# Optimising a nanobody against a DUF3144 domain-containing protein from Asticcacaulis

The target is a DUF3144 domain-containing protein from Asticcacaulis, possibly one domain of the full protein. The binder is a nanobody of 122 residues.

Target sequence: MAELTDHRFNELMIEHIELANGHLKEANAGQAGAALMHAAARFNAFVSSTQFVGGRVMLQSKDAHIDHYVNLYRQYLEGHYEEYAQNFAEYGRPNLGIPK

Starting nanobody sequence: QVQLVESGGGVVQAGGSLRLSCAASGSGFRLKDMAWYRQAPGNVRRLVAAISASGSTTNYEDSVRGRFTISRDNAENTVSLQMNSLKPEDTAIYYCNVHYIERGSYYLGRSWGQGTQVTVSS

The target site is mostly helical. One stretch, from E3 to L24, offers acidic residues (E3, E11, E15, E18), polar ones (H7, N10, N21) and greasy ones (L4, I14, I17). A second, from E83 to P94, adds E83, E90 and the aromatic rings of Y84 and Y91. A binder here must satisfy both negative charge and hydrophobic patches.

Every structure and every verdict on binding below comes from computation; nothing has been tested in the laboratory. The model cannot place the starting nanobody on the target with confidence, so its contacts are unknown. Each trial is compared with the best design so far, which at first is this starting design.

## Trial 1: L108M

L108M exchanges one hydrophobic side chain in CDR3 for another that is more flexible. Predicted affinity is essentially unchanged, and the starting design is kept. Neither version is placed reliably, so no contacts can be compared. The similar size and greasiness of the two residues may explain the small effect.

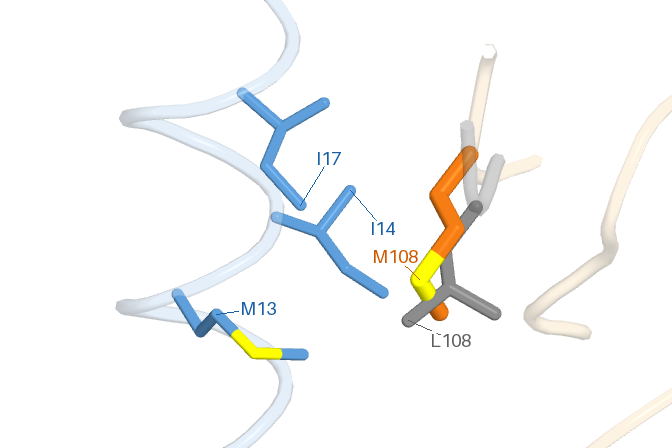
Close-up of L108M, with the old side chain gray, the new one orange and target residues M13, I14 and I17 blue. Dashes in these pictures mark polar contacts in a single prediction; the description keeps to bonds found in a majority of the models.

## Trial 2: A50I, I101F and R110K

This trial enlarges A50 in CDR2 and, in CDR3, turns I101 into an aromatic residue and R110 into lysine, which keeps the positive charge. Together the mutations are predicted to weaken binding, so none is carried forward. With no dependable pose on either side, the contacts give no reason, and the loss cannot be assigned to any one mutation.

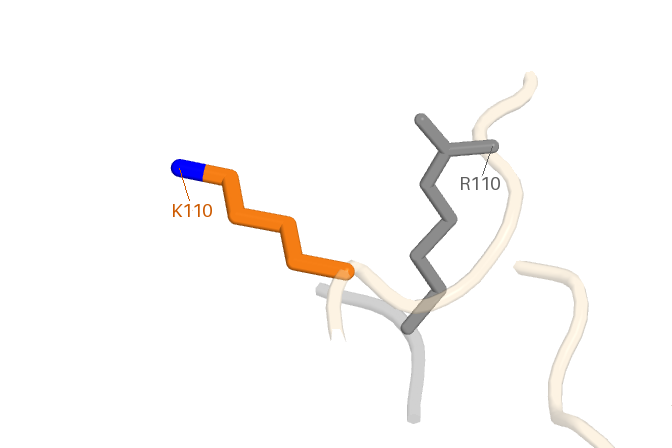
Close-up of R110K, with the old binder laid onto the new pose and no target residue close enough to be drawn.

## Trial 3: D33G

In CDR1, D33G removes an acidic side chain and leaves a more flexible backbone. The modelled interaction gets weaker, and D33 stays. The position of residue 33 on the target is uncertain both before and after, so the cause remains open.

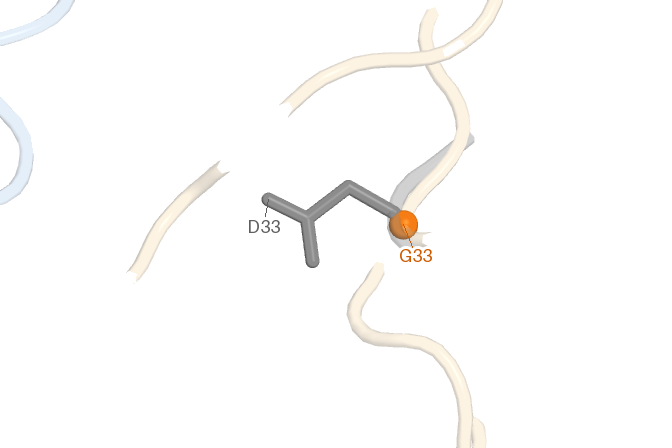
Close-up of D33G, with the old binder laid onto the new pose and no target residue close enough to be drawn.

## Trial 4: G104M

G104M puts a long hydrophobic side chain on a CDR3 glycine. Predicted affinity is lower, and the best design so far does not change. No trustworthy contacts exist for either residue; one possibility is that the loop has little room for a side chain here.

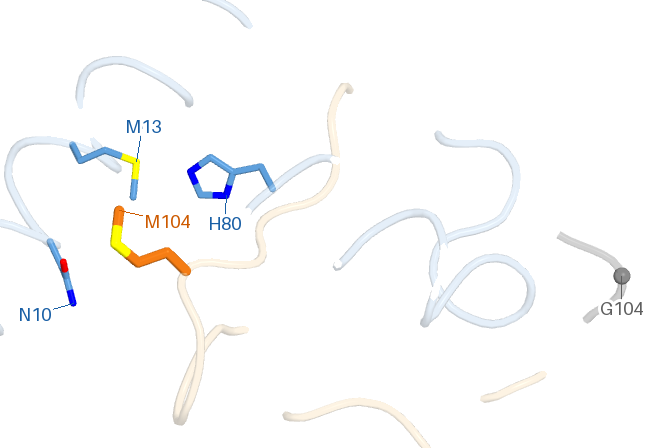
Close-up of G104M, with the old binder laid onto the new pose and target residues N10, M13 and H80 drawn.

## Trial 5: R30G, A50P and Y107Q

Here R30 in CDR1 loses its charged side chain, A50 in CDR2 becomes a rigid proline, and Y107 in CDR3 gives up its aromatic ring for a polar amide. The combination is predicted to weaken binding and is dropped. The poses are too uncertain to show why, and the three effects cannot be separated.

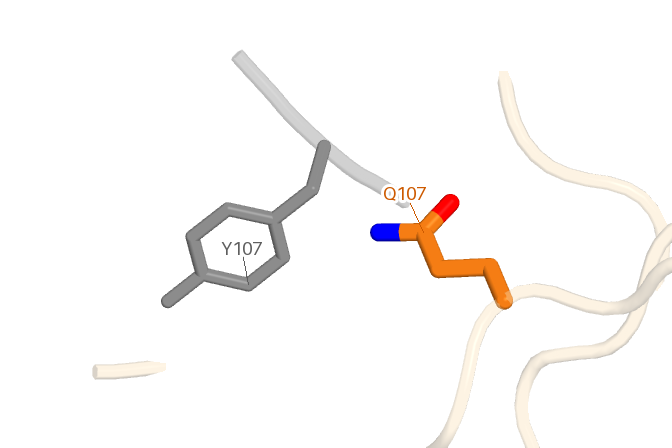
Close-up of Y107Q, with the old binder laid onto the new pose and no target residue close enough to be drawn.

## Trial 6: R103Y

R103Y replaces a positive CDR3 side chain with an aromatic, uncharged one. The model expects weaker binding, so R103 is retained. No contact is reliably placed, but losing a positive charge may be unhelpful against so acidic a target surface.

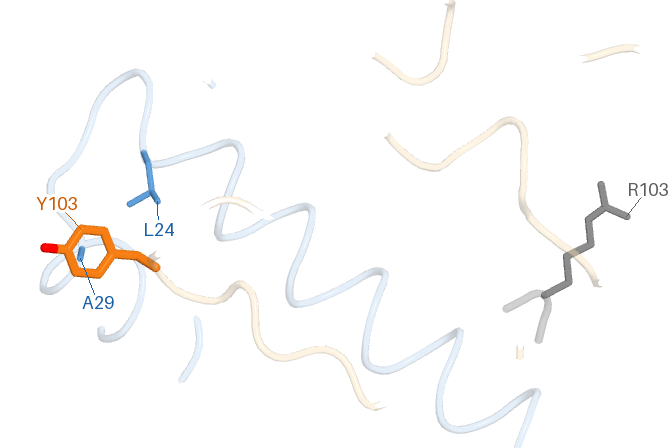
Close-up of R103Y, with the old binder laid onto the new pose and target residues L24 and A29 drawn.

## Trial 7: G104Y

At the CDR3 glycine of trial 4, G104Y now introduces a bulky aromatic ring. Again predicted affinity is lower, and G104 remains. The pose is still unresolved, though the result fits the idea that added bulk is poorly tolerated at this position.

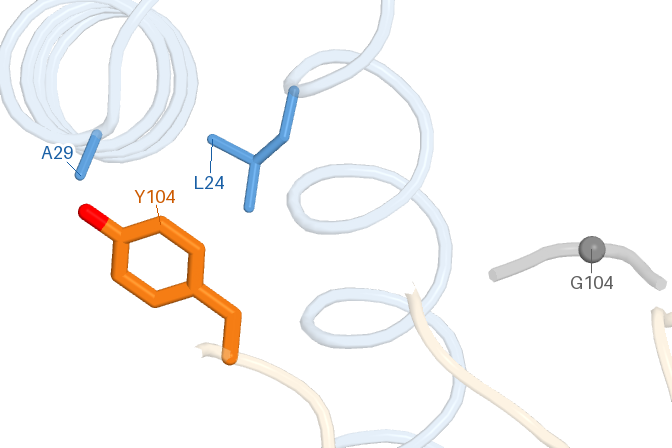
Close-up of G104Y, with the old binder laid onto the new pose and target residues L24 and A29 drawn.

## Trial 8: N59G, Y107G and L108M

This trial strips the side chains from N59 in CDR2 and Y107 in CDR3, and brings back L108M. The modelled interaction gets much stronger, and the triple mutant becomes the best design so far.

The nanobody now has a confident pose. G59 lies lightly against the target's M1, E3 and L4, G107 makes slight contact with I17 and Y84, and M108 packs against I14, a sensible pairing of hydrophobic side chains. Since L108M alone changed little, it does not account for the gain by itself; how the rest divides between the two glycines is not resolved.

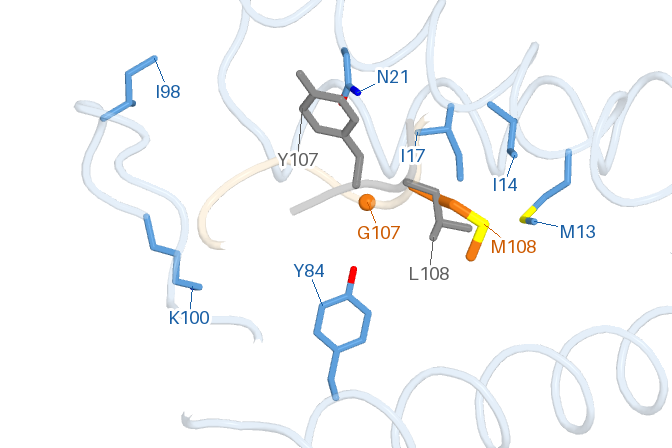
Close-up of Y107G and L108M, with target residues M13, I14, I17, N21, Y84, I98 and K100 drawn.

## Trial 9: G107S

G107S adds one small hydroxyl-bearing side chain to the new CDR3 glycine. It is predicted to weaken binding greatly, and G107 is kept. The light contacts with the target's I17 and Y84 disappear along with the confident pose. Those contacts are too slight to explain so large a loss.

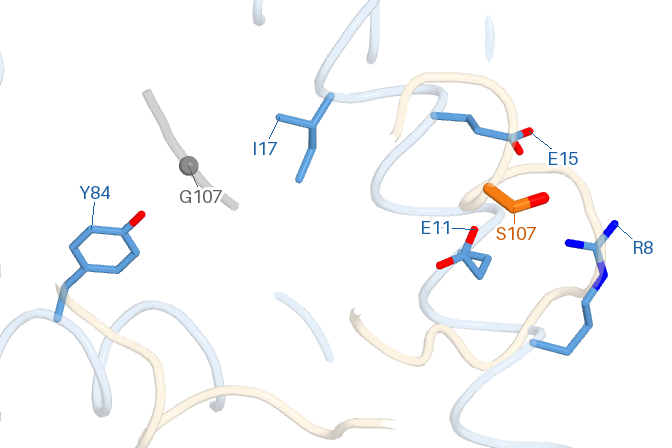
Close-up of G107S, with the variant laid onto the earlier design's pose and target residues R8, E11, E15, I17 and Y84 drawn.

## Trial 10: G107W

G107W places the largest aromatic side chain at the same point in CDR3. Predicted affinity is lower, so the glycine stays. W107 does pack against the target's N21, while Y37 gains a hydrogen bond to H7, R103 packs on E90 and M108 reaches I17. Against this, N97 loses its hydrogen bond to E11, and the backbone of Y106 loses one to N21. The lost polar contacts may outweigh the added packing.

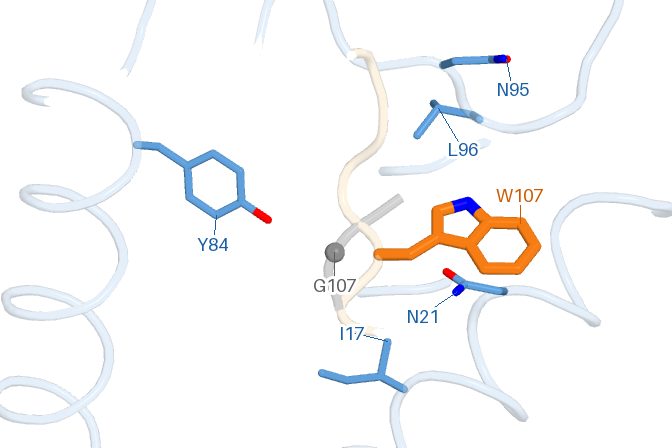
Close-up of G107W, with target residues I17, N21, Y84, N95 and L96 drawn.

## Trial 11: A50P

A50P, seen earlier only in combination, is now tried alone in CDR2. Predicted binding is about the same, and the best design so far keeps A50. The alanine packs on the target's E3 and H7; proline keeps only H7. Y37 gains a hydrogen bond to H7, but D33 loses its own to H7 and N97 loses one to E11. These gains and losses perhaps roughly cancel.

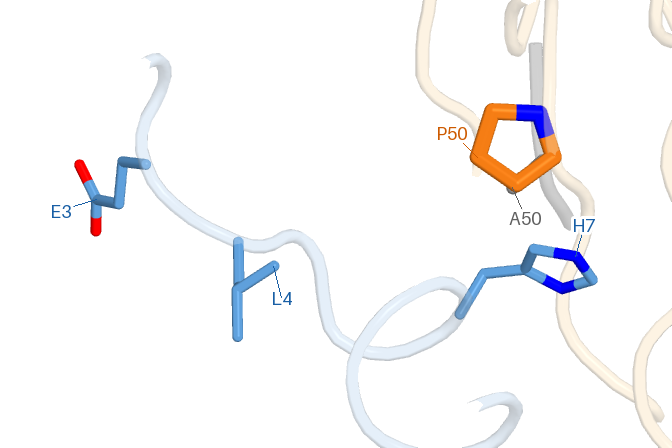
Close-up of A50P, with target residues E3, L4 and H7 drawn.

## Trial 12: G107F

G107F tests a smaller aromatic ring than tryptophan in CDR3. The modelled interaction gets weaker, and G107 is retained once more. F107 packs on the target's N21, R103 packs on E90 and forms a salt bridge with it, and M108 gains I17. Lost are the hydrogen bond from D33 to H7 and that from the Y106 backbone to N21. The latter also vanished with tryptophan, so a large ring here may disturb the neighbouring contact.

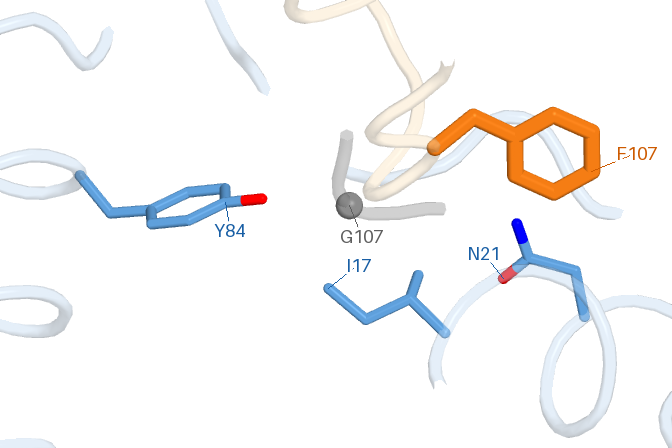
Close-up of G107F, with target residues I17, N21 and Y84 drawn.

## Trial 13: G109K

G109K adds a long, positively charged side chain in CDR3. It is predicted to strengthen binding and joins the best design so far. Both residues touch the target's I14 only lightly, while Y37 gains a hydrogen bond to H7. K109 forms no salt bridge, but its charge may still suit the acidic surroundings.

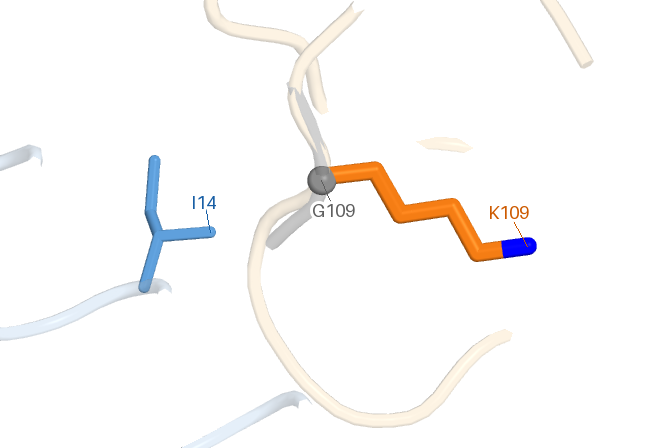
Close-up of G109K, with target residue I14 drawn.

## Trial 14: D33G

D33G returns in CDR1, now on a confidently placed binder. This time predicted affinity is higher, and the mutation is carried forward. D33 hydrogen-bonds to the target's H7 and N10 but sits close to E3, another negative charge; G33 only grazes H7. H99 gains a hydrogen bond to H7 as Y37 loses one. Relief from the repulsion by E3 is a likely reason.

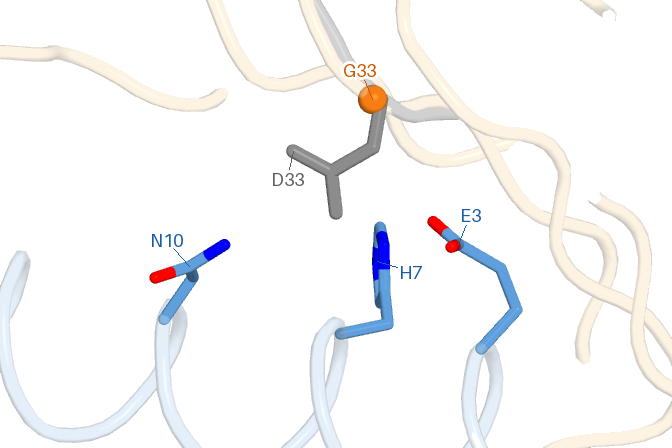
Close-up of D33G, with target residues E3, H7 and N10 drawn.

## Trial 15: G104I

G104I puts a branched hydrophobic side chain on the CDR3 glycine. The modelled interaction gets much weaker, and G104 stays. In the best design so far, the backbone of G104 hydrogen-bonds with the backbone of the target's Y91; the isoleucine variant has no confident pose. Its bulk may prevent this close backbone approach.

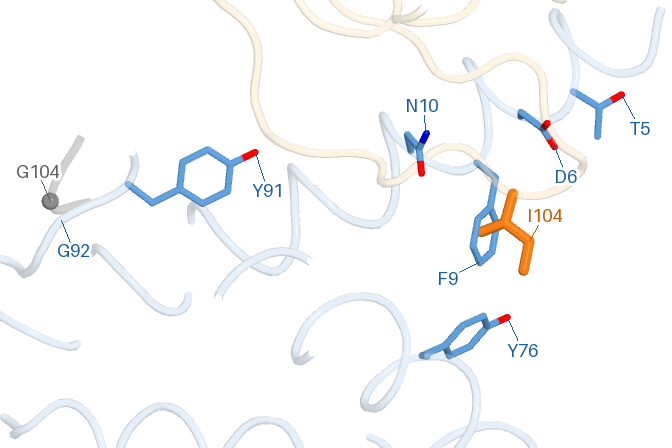
Close-up of G104I, with the variant laid onto the earlier design's pose and target residues T5, D6, F9, N10, Y76, Y91 and G92 drawn.

## Trial 16: E102D

E102D shortens an acidic CDR3 side chain without changing its charge. It is predicted to weaken binding, and E102 is kept. Either residue only brushes the target's Y91. The visible change is next door: R103 loses its hydrogen bond to the backbone of E90 and its packing on G92, which may account for the drop.

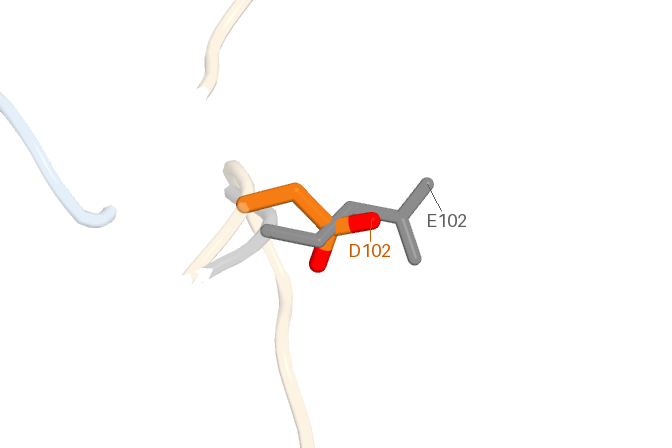
Close-up of E102D, with no target residue close enough to be drawn.

## Trial 17: I51G, G104L and R110A

This trial removes the side chain of I51 in CDR2, adds a leucine side chain at G104 and strips the charge from R110, both in CDR3. Predicted affinity is much lower, and all three mutations are rejected. Before them, I51 lightly touches the target's E3, G104 pairs with the Y91 backbone, and R110 forms salt bridges with E11, E15 and E18 while packing on I14 and E15. Afterwards no confident pose remains. Losing the charge pairs plausibly hurts, but the shares of the three mutations cannot be told apart.

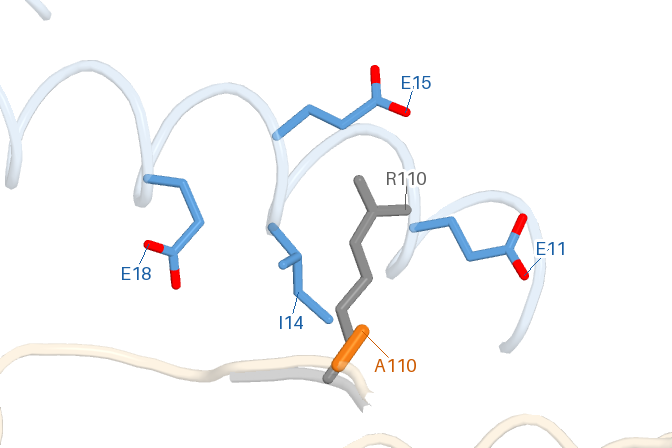
Close-up of R110A, with target residues E11, I14, E15 and E18 drawn.

## The final design

The overall best is the design from trial 14, carrying D33G, N59G, Y107G, L108M and G109K. Its modelled interaction is much stronger than that of the starting design, and its pose is confident.

Final nanobody sequence: QVQLVESGGGVVQAGGSLRLSCAASGSGFRLKGMAWYRQAPGNVRRLVAAISASGSTTGYEDSVRGRFTISRDNAENTVSLQMNSLKPEDTAIYYCNVHYIERGSYGMKRSWGQGTQVTVSS

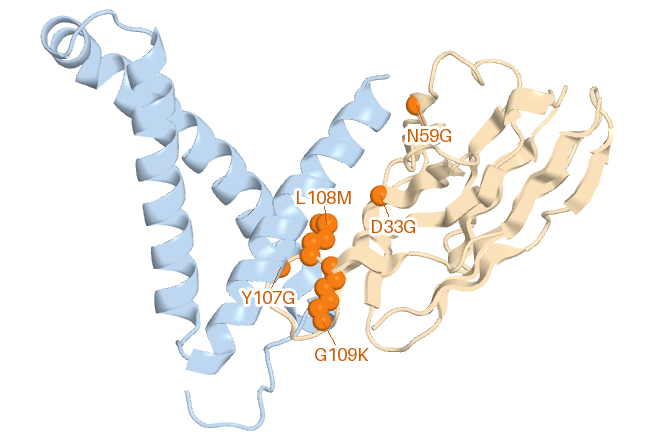
The whole final complex, with the target pale blue, the binder pale orange and the side chains that differ from the start shown as orange spheres.

## What this target wants from a binder

The predictions favor positive charge facing the target's acidic residues. In the final model, R30 forms a salt bridge with E90, K32 with E83, and R110 with E11, E15 and E18. R103 hydrogen-bonds to the backbone of A89 and E90, and replacing it with tyrosine lowered predicted affinity. Substitutions of R30 and R110 came only in combinations, so their individual worth is likely but unproven even in the model.

Around H7, the binder needs small or hydrophobic packing from A35, A50 and L47, with Y37 also packing there and N97 and H99 supplying hydrogen bonds. M108 covers I14, while I101 packs on Y91. Proline at position 50 is tolerated when tested alone.

Glycine is favored at 104 and 107. Every replacement tried at 104 accompanied weaker predicted binding, as did serine, tryptophan and phenylalanine at 107, so even a small addition at 107 is best avoided. An acid near E3 also looks unfavorable, although D33G helped only once the pose was confident: the value of a mutation can depend on the design that receives it.